A binder for this site on the DUF559 domain-containing protein from an unclassified Frigoribacterium faced a mixed chemical problem. Nonpolar helix surfaces and aromatic rings lay among arginines and glutamates, so covering the greasy parts meant also accommodating charged groups that prefer water. All structures and outcomes described here were computed rather than measured, and experiments might show different effects.

Target sequence: MLRDRSRLGGCDRVMVTPSTAAAQSLLHPPGDLALSIAVVDSALRLRPEDRPRLTDVARLLRPGRARELLRLVDARAESGTESVVRVRLREAGVRADVQVWVSGRYRVDLLVDGWLVIECTSWEFHASPQQYADDRRRTVALTTAGYVVLEVTYRQVFEEWETVLAAVRHLLATARPRRMPR

Starting minibinder sequence: GREKIFEKMKRIAELFKEYSAEEIREKGEEIQREVSELLRRGEITYEEFKKIADRLMFIYMLAMVSEGLSEEEKDEIRDRLIDLLEELWDEIDR

The predicted pose of the binder on its target:
Amino acid sequence: MLRDRSRLGGCDRVMVTPSTAAAQSLLHPPGDLALSIAVVDSALRLRPEDRPRLTDVARLLRPGRARELLRLVDARAESGTESVVRVRLREAGVRADVQVWVSGRYRVDLLVDGWLVIECTSWEFHASPQQYADDRRRTVALTTAGYVVLEVTYRQVFEEWETVLAAVRHLLATARPRRMPR
Amino acid sequence: GREKIFEKMKRIAELFKEYSAEEIREKGEEIQREVSELLRRGEITYEEFKKIADRLMFIYMLAMVSEGLSEEEKDEIRDRLIDLLEELWDEIDR
């Protein structure tokens, strides 16, 4: 719950923006840190110029905690779903890099441990037969290069996270390639 | 085609506090099905398709994190979201 709305609502435009609401959620979360960070990532991707004001708001509300929370922000993610996966994996002790170029040709959504690719679909499943075929060719190419590819939907990420996490942990425990892919 | 998609996104934002997050998700999927058809017909690019999808996801996530905020805070978020969507539309329309 927000404790000082008059200070936040009576200030400049940053204090009443979506970035401001996201910052307040970070500081007083009802329990979904990953979702709050995903909103901030997305807001900064859409408006990079908001970063200084978001930093100022977070610093005013929670001086000692703001720097730590803002380190979780990574606007390089290209979708909110990617941000949620990244942060939830981190909460479970799994570090993932986002938007990593692999094999000189593909930029993957998330890469764990240098070999596990996690690809997130948003609303765009079944966009066209051609897009479906291209996605299949991409998965084959990544597999041929030695990556293990886990594909997840936004519904699985938001509504079935424990299933996704269990799959990631299983793969990390059992599927590490003998030679690292390139 | 693209103008109708923008108006539908803006309408969801205008009714932001009237809809539950799940209702916003459902309306976002309806819009995304229409956007997919535009892509299939070659009326938009794949890059435009992805941008629209990302903005719909942003609206949905924002609705979810806004649960529990006051009505005044939700009104402020709605107004800024509408402004943001209007500013960003020129990037797609170009």
């Amino acid at each position: 719950m927000l404790r000082d709305r008059s200070r936040l609502g009576g200030c400049d435009r940053v204090m009443v923006t979506p970035s401001t609401a996201a910052a307040q959620s970070l500081l007083h979360p009802p329990g979904d840190l990953a979702l709050s960070i995903a909103v901030v990532d997305s807001a900064l991707r859409l408006r990079p110029e908001d970063r200084p004001r978001l930093t100022d708001v977070a610093r005013l509300l929670r001086p000692g905690r703001a720097r730590e929370l803002l380190r979780l922000v990574d606007a390089r993610a290209e979708s909110g779903t990617e941000s949620v996966v990244r942060v939830r994996l981190r909460e479970a002790g799994v570090r993932a890099d986002v938007q990593v170029w692999v094999s000189g040709r593909y930029r993957v959504d998330l890469l764990v441990d240098g070999w596990l690719v996690i690809e997130c679909t948003s609303w765009e499943f079944h966009a066209s037969p051609q897009q479906y075929a291209d996605d299949r060719r991409r998965t084959v190419a990544l597999t041929t290069a030695g990556y293990v590819v886990l594909e997840v939907t936004y519904r699985q990420v938001f509504e079935e996270w424990e299933t996704v996490l269990a799959a990631v942990r299983h793969l990390l425990a059992t599927a590490r390639p003998r030679r690292m892919p390139r | 085609g693209r103008e109708k998609i923008f108006e539908k996104m803006k309408r969801i934002a205008e009714l932001f506090k009237e809809y539950s997050a799940e209702e916003i998700r459902e309306k976002g999927e309806e819009i995304q099905r229409e956007v997919s058809e535009l892509l299939r017909r070659g009326e938009i690019t794949y890059e435009e398709f992805k941008k629209i999808a990302d903005r719909l996801m942003f609206i949905y996530m924002l609705a979810m994190v806004s649960e529990g905020l006051s009505e005044e805070e939700k009104d402020e978020i709605r107004d800024r979201l509408i402004d943001l969507l209007e500013e960003l539309w020129d990037e797609i329309d170009r």

The 94-residue binder met the target with its second, third and fourth helices. Each variant was made from the current lead, meaning the best design up to that point, and compared with it.

## Variant 1: Q32E

The first replacement put a negative charge on the binder's second helix, where Gln32 rested against target Trp123. Computed binding went down.

Glu32 still touched Trp123 and also reached target Phe125, but binder Arg25 lost its hydrogen bond to target Tyr154. Glutamate is nearly the same shape as glutamine, so the likely cost lay in drawing a charge out of water to sit against aromatic rings.

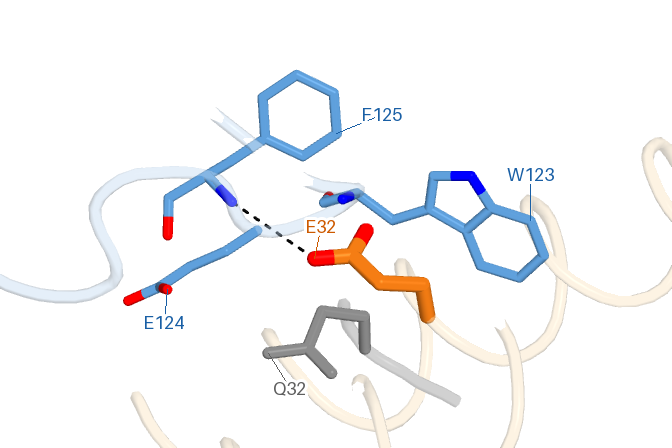
Q32E beside target Trp123, Glu124 and Phe125, with the old side chain gray, the new one orange and target residues blue. Each close-up shows one of several predicted models, with close polar atoms joined by dashes; the discussion ignores those that don't recur across predictions.

## Variant 2: D54K and V65S

Both replacements fell on the binder's third helix. Asp54 had formed a salt bridge with target Arg45, while Val65 lay against target Leu35 and Val39. The variant was a far poorer predicted binder.

No reliable bound arrangement emerged. Reversing a charge could have caused repulsion, and serine would cover nonpolar surface less well than valine, but this pair alone could not separate the two effects.

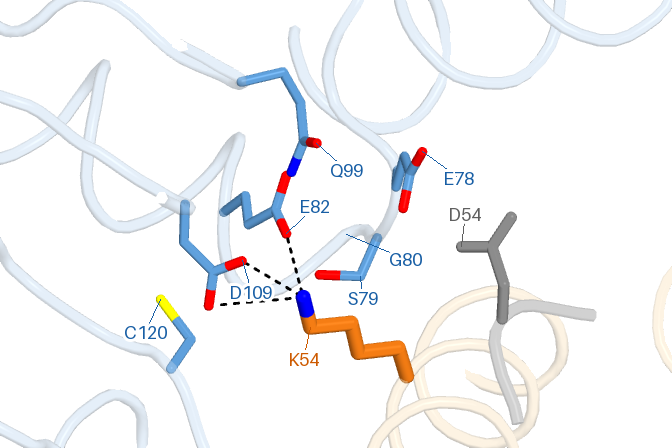
D54K with nearby target residues including Glu78, Ser79, Gly80 and Glu82.

## Variant 3: D54K

Here D54K was made alone, again removing the binder aspartate that paired with target Arg45. The modelled interaction became much weaker, and the binder could not be placed with confidence.

The charge reversal was therefore damaging even with binder Val65 intact. Lysine probably turned an attraction to Arg45 into repulsion between positive charges.

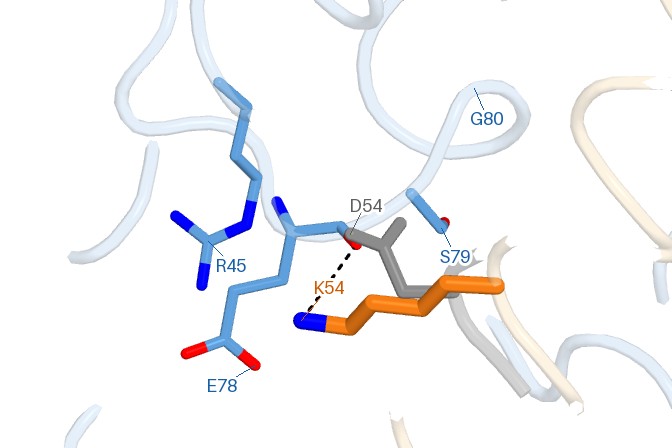
D54K near target Arg45, Glu78, Ser79 and Gly80.

## Variant 4: Y46R and F58W

Two aromatic residues on the binder's third helix changed together: Tyr46, which leaned on target Gln131, and Phe58, which covered target Ser42, Ala43 and Leu46. The result was a poorer predicted binder.

Arg46 only grazed Gln131. Trp58 reached target Pro18 and Val39, hydrogen bonding to the latter's backbone, but gave up Leu46. The larger ring may have fitted awkwardly, or the tyrosine's packing may have been missed; neither replacement was tested alone.

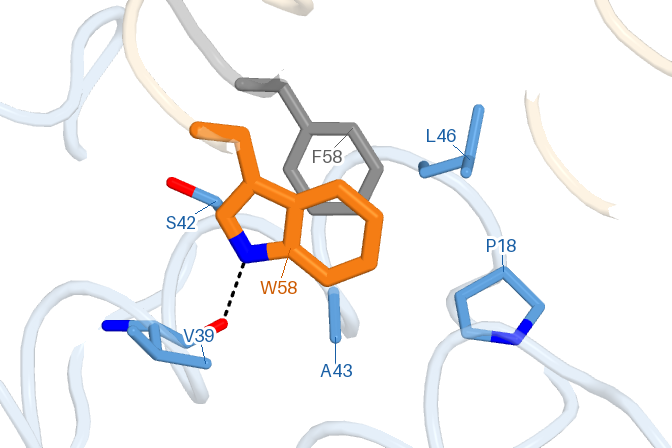
F58W among target Pro18, Val39, Ser42, Ala43 and Leu46.

## Variant 5: F58Q and E87M

Glutamine replaced binder Phe58 over target Ser42, Ala43 and Leu46, while methionine replaced Glu87, the fourth-helix salt bridge partner of target Arg47. Computed binding fell sharply.

Gln58 held on to Ser42 alone, and Met87 scarcely reached Arg47. The variant had surrendered both nonpolar packing and a charge pair, and either loss could have contributed.

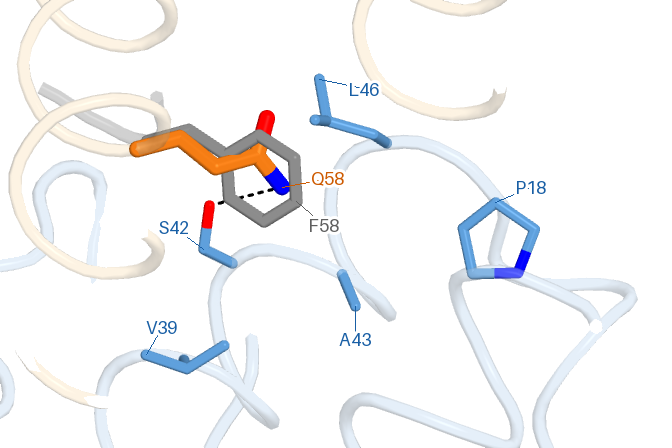
F58Q with target Pro18, Val39, Ser42, Ala43 and Leu46.

## Variant 6: L81F

Leu81, on the binder's fourth helix, had no consistent contact with the target. Exchanging it for phenylalanine left the modelled interaction about as strong as before, and the starting design remained the current lead.

Phe81 found no lasting partner either. Contacts around target Leu46 shuffled, but one nonpolar side chain apparently served as well as the other away from the interface.

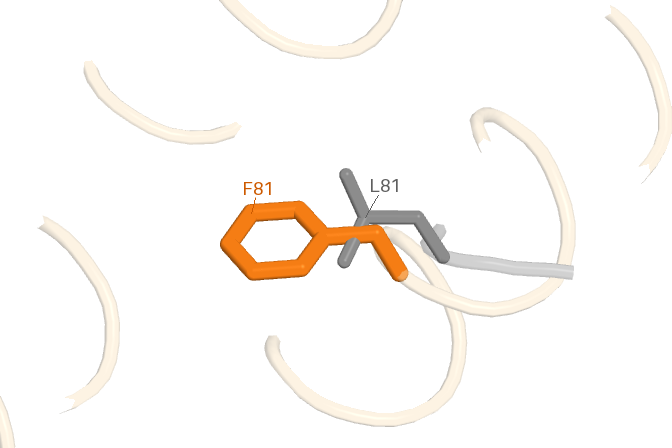
L81F, with no target residue close enough to be drawn.

## Variant 7: F58G

Glycine removed the whole side chain of binder Phe58, which had lain across target Ser42, Ala43 and Leu46. This made a much poorer predicted binder, with no dependable position on the target.

As a lone replacement, it showed that position 58 mattered in its own right. Losing the ring probably left a gap at the interface, and glycine's flexibility may also have loosened the helix.

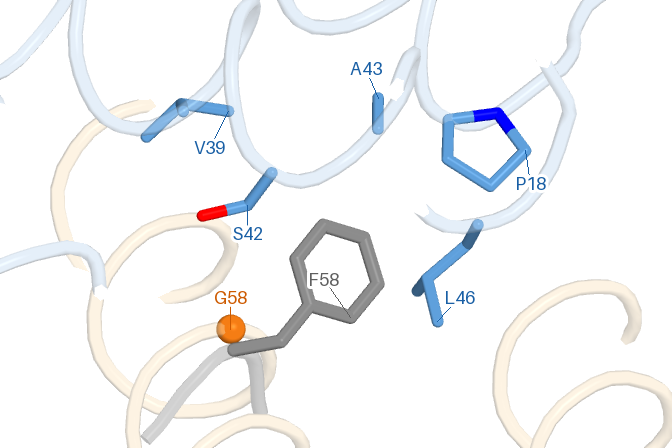
F58G facing target Pro18, Val39, Ser42, Ala43 and Leu46.

## Variant 8: Q32M

Binder Gln32, the neighbor of target Trp123, was changed to methionine. Computed binding went up, and this variant became the current lead, carrying Q32M forward.

Met32 kept the tryptophan contact. Elsewhere, binder Glu29 gained a hydrogen bond to the backbone of target Glu124, and binder Phe58 reached target Pro18. Methionine's flexible, sulfur-containing chain generally sits well against aromatic rings. Together with the glutamate result, this suggested that the spot preferred a less polar side chain.

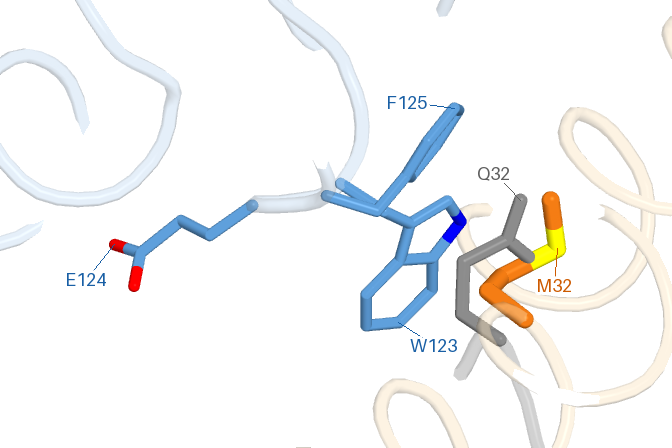
Q32M beside target Trp123, Glu124 and Phe125.

## Variant 9: E29R and F58K

This variant placed positive charges at two binder positions. Glu29 had touched target Trp123 and hydrogen bonded to Tyr154 and the Glu124 backbone, while Phe58 now spanned target Pro18, Val39, Ser42, Ala43 and Leu46. The modelled interaction weakened greatly.

The complex was too uncertain for new contacts to be read. Lysine on a largely nonpolar patch was a plausible cause, though arginine could also have disrupted the hydrogen bonds at position 29.

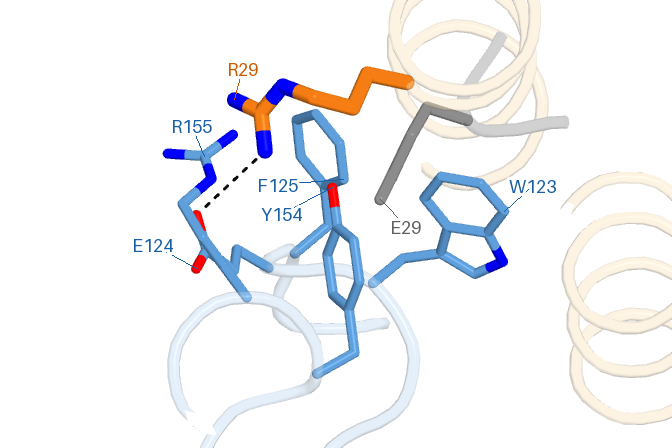
E29R near target Trp123, Glu124, Phe125, Tyr154 and Arg155.

## Variant 10: S70L and I77Y

Binder Ser70 sat in a loop with no regular target partner, and Ile77, on the fourth helix, only brushed target Met1 and Ala21. With leucine and tyrosine in their places, computed binding dropped.

Leu70 remained unengaged. Tyr77 settled against Ala21 and hydrogen bonded to the backbone of target Ser25, but binder Phe58 lost target Pro18 and binder Val65 lost target Val39. The new contacts may have come at the expense of packing along the third helix.

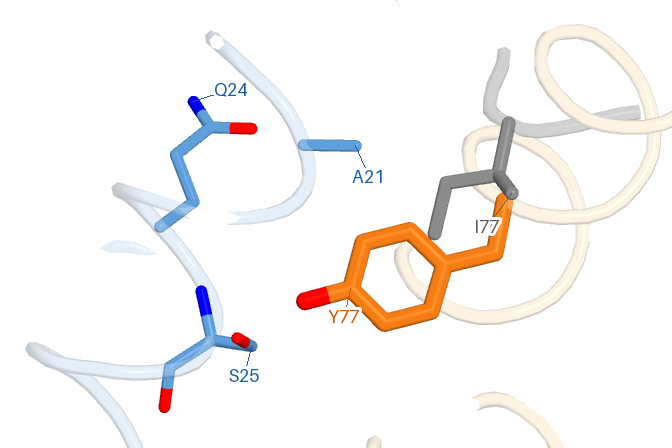
I77Y alongside target Ala21, Gln24 and Ser25.

## Variant 11: E73L and R80E

On the binder's fourth helix, Glu73 touched target Leu2 and hydrogen bonded to Gln24, while Arg80 just reached target Met15. Replacing them with leucine and glutamate left computed binding essentially level, and neither was kept.

Leu73 rested on Gln24 without the hydrogen bond, and Glu80 met target Thr17 and Pro18. This stretch seemed tolerant of different chemistry, although opposing effects could have cancelled.

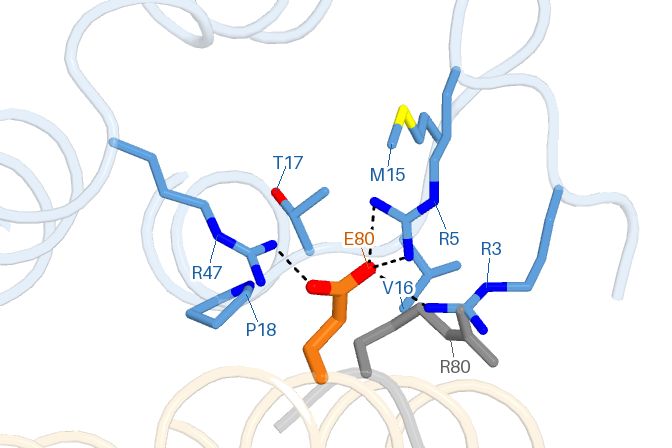
R80E with target residues including Met15, Val16, Thr17, Pro18 and Arg47.

## Variant 12: F58R

Arginine took the place of binder Phe58 on the patch formed by target Pro18, Val39, Ser42, Ala43 and Leu46. The modelled interaction got far weaker.

Arg58 hydrogen bonded to Ser42 and still touched Ala43 and Leu46, but no longer met Pro18 or Val39. Nearby, binder Met61 lost target Leu35 and Val39. A hydrogen bond probably could not repay the cost of putting a charge in such nonpolar surroundings.

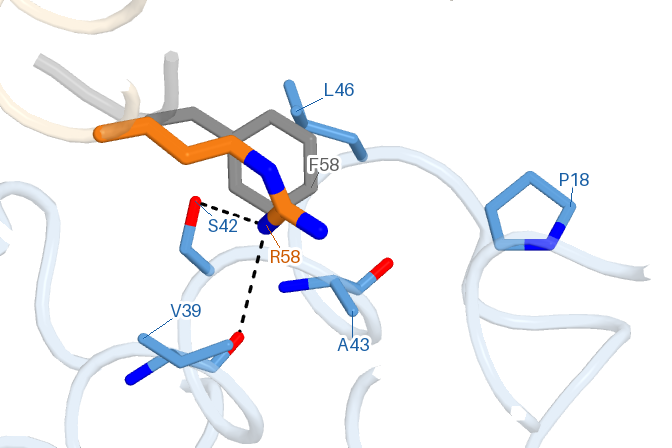
F58R among target Pro18, Val39, Ser42, Ala43 and Leu46.

## Variant 13: I77Y

I77Y returned without the loop replacement, enlarging the binder residue that lightly touched target Met1 and Ala21. It gave a poorer predicted binder than the current lead.

Tyr77 lay against Ala21 and this time hydrogen bonded to that residue's backbone. As in variant 10, binder Phe58 lost target Pro18. The repeated loss suggested that the bulky tyrosine shifted how the binder was seated.

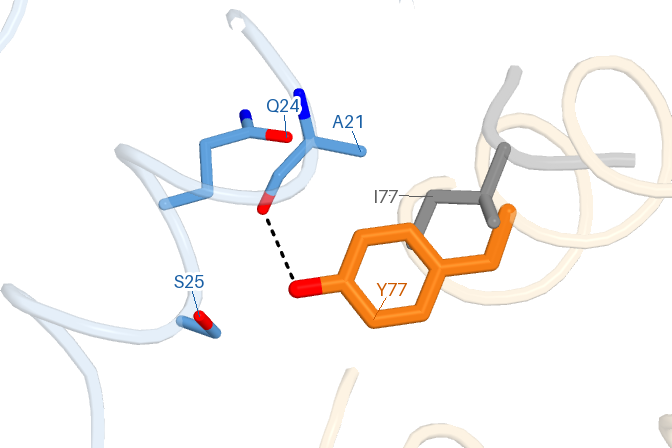
I77Y near target Ala21, Gln24 and Ser25.

## Variant 14: A53G and M57I

These replacements sat a turn apart on the binder's third helix. Ala53 hydrogen bonded through its backbone to target Trp123, and Met57 nestled among target Ser122, Trp123, Tyr154 and Phe158. The modelled interaction got stronger, so both joined Q32M in the current lead.

Gly53 preserved the backbone bond, and Ile57 kept the aromatic partners while dropping Ser122. On the second helix, binder Arg25 and Glu29 gained salt bridges to target Glu159 and Arg155, respectively, and binder Arg40 reached target Pro129. Shorter side chains may have let that helix settle more favorably, but neither replacement could be credited alone.

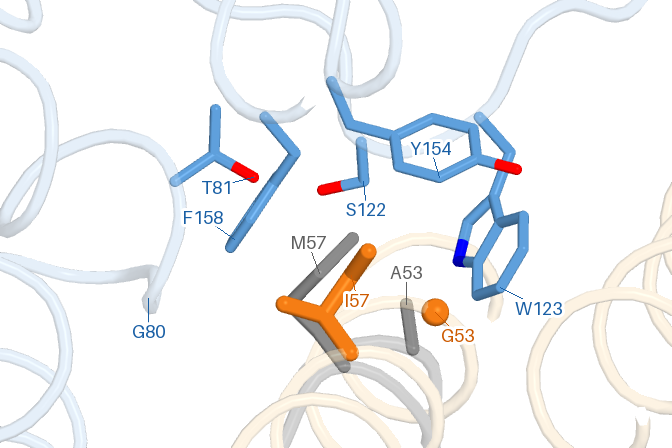
A53G and M57I with target residues including Ser122, Trp123, Tyr154 and Phe158.

## Variant 15: L84Y

Tyrosine replaced Leu84, which lay on the binder's fourth helix against target Leu46 and Arg47. The variant was about as good a predicted binder as the current lead and was not adopted.

Tyr84 retained those partners, reached target Pro18 and hydrogen bonded to target Asp50. Meanwhile, binder Phe58 lost target Val39, and binder Arg80 lost its hydrogen bond to the target Val16 backbone. The gains and losses may simply have balanced.

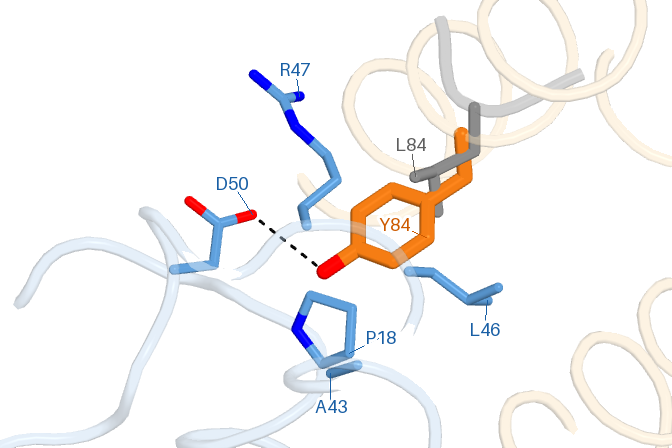
L84Y beside target Pro18, Ala43, Leu46, Arg47 and Asp50.

## Variant 16: G28W

Gly28, on the binder's second helix, made only glancing contact with target Trp123. When it became tryptophan, computed binding declined.

Trp28 lay against target Tyr154, but binder Arg25 lost its hydrogen bond to that tyrosine, and binder Gly53 lost its backbone bond to Trp123. The large ring probably crowded an area where other residues were already making useful contacts.

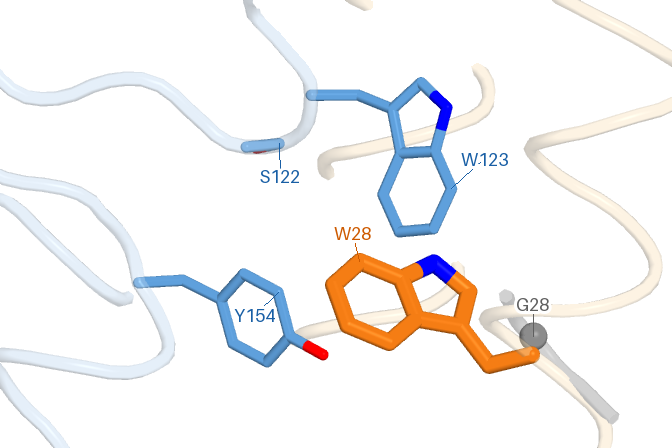
G28W near target Ser122, Trp123 and Tyr154.

## What the predictions favored

The best design overall was variant 14, which carried Q32M, A53G and M57I. It was a far better predicted binder than the starting design, and its interface was modelled with confidence.

Final sequence: GREKIFEKMKRIAELFKEYSAEEIREKGEEIMREVSELLRRGEITYEEFKKIGDRLIFIYMLAMVSEGLSEEEKDEIRDRLIDLLEELWDEIDR

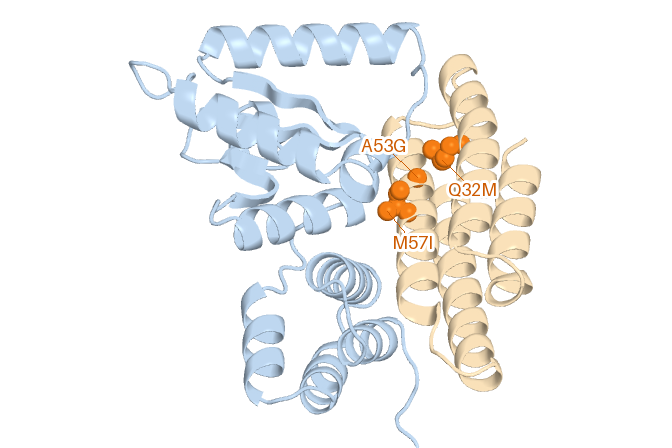
The final complex, with the target pale blue, the binder pale orange and side chains that differ from the start as orange spheres.

The binder's third helix carried the core of the interface. The predictions favored phenylalanine at position 58, over target Pro18, Val39, Ser42 and Leu46, and negatively charged aspartate at 54, facing target Arg45. Binder Met61 and Val65 extended the nonpolar cover over target Leu35 and Val39, though neither was tested alone. Around target Trp123, Tyr154 and Phe158, the preference was for nonpolar residues of modest size: methionine at binder position 32, and isoleucine at 57 together with glycine at 53.

The predictions argued against a positive charge at binder position 54 or 58, removing the ring at 58, a negative charge at 32, and bulky aromatics at 28 or 77. Positions 73, 80, 81 and 84 accepted the replacements tried without clear benefit. Overall, the modelled site favored keeping its central packing and charge pairing intact over adding contacts that displaced existing ones.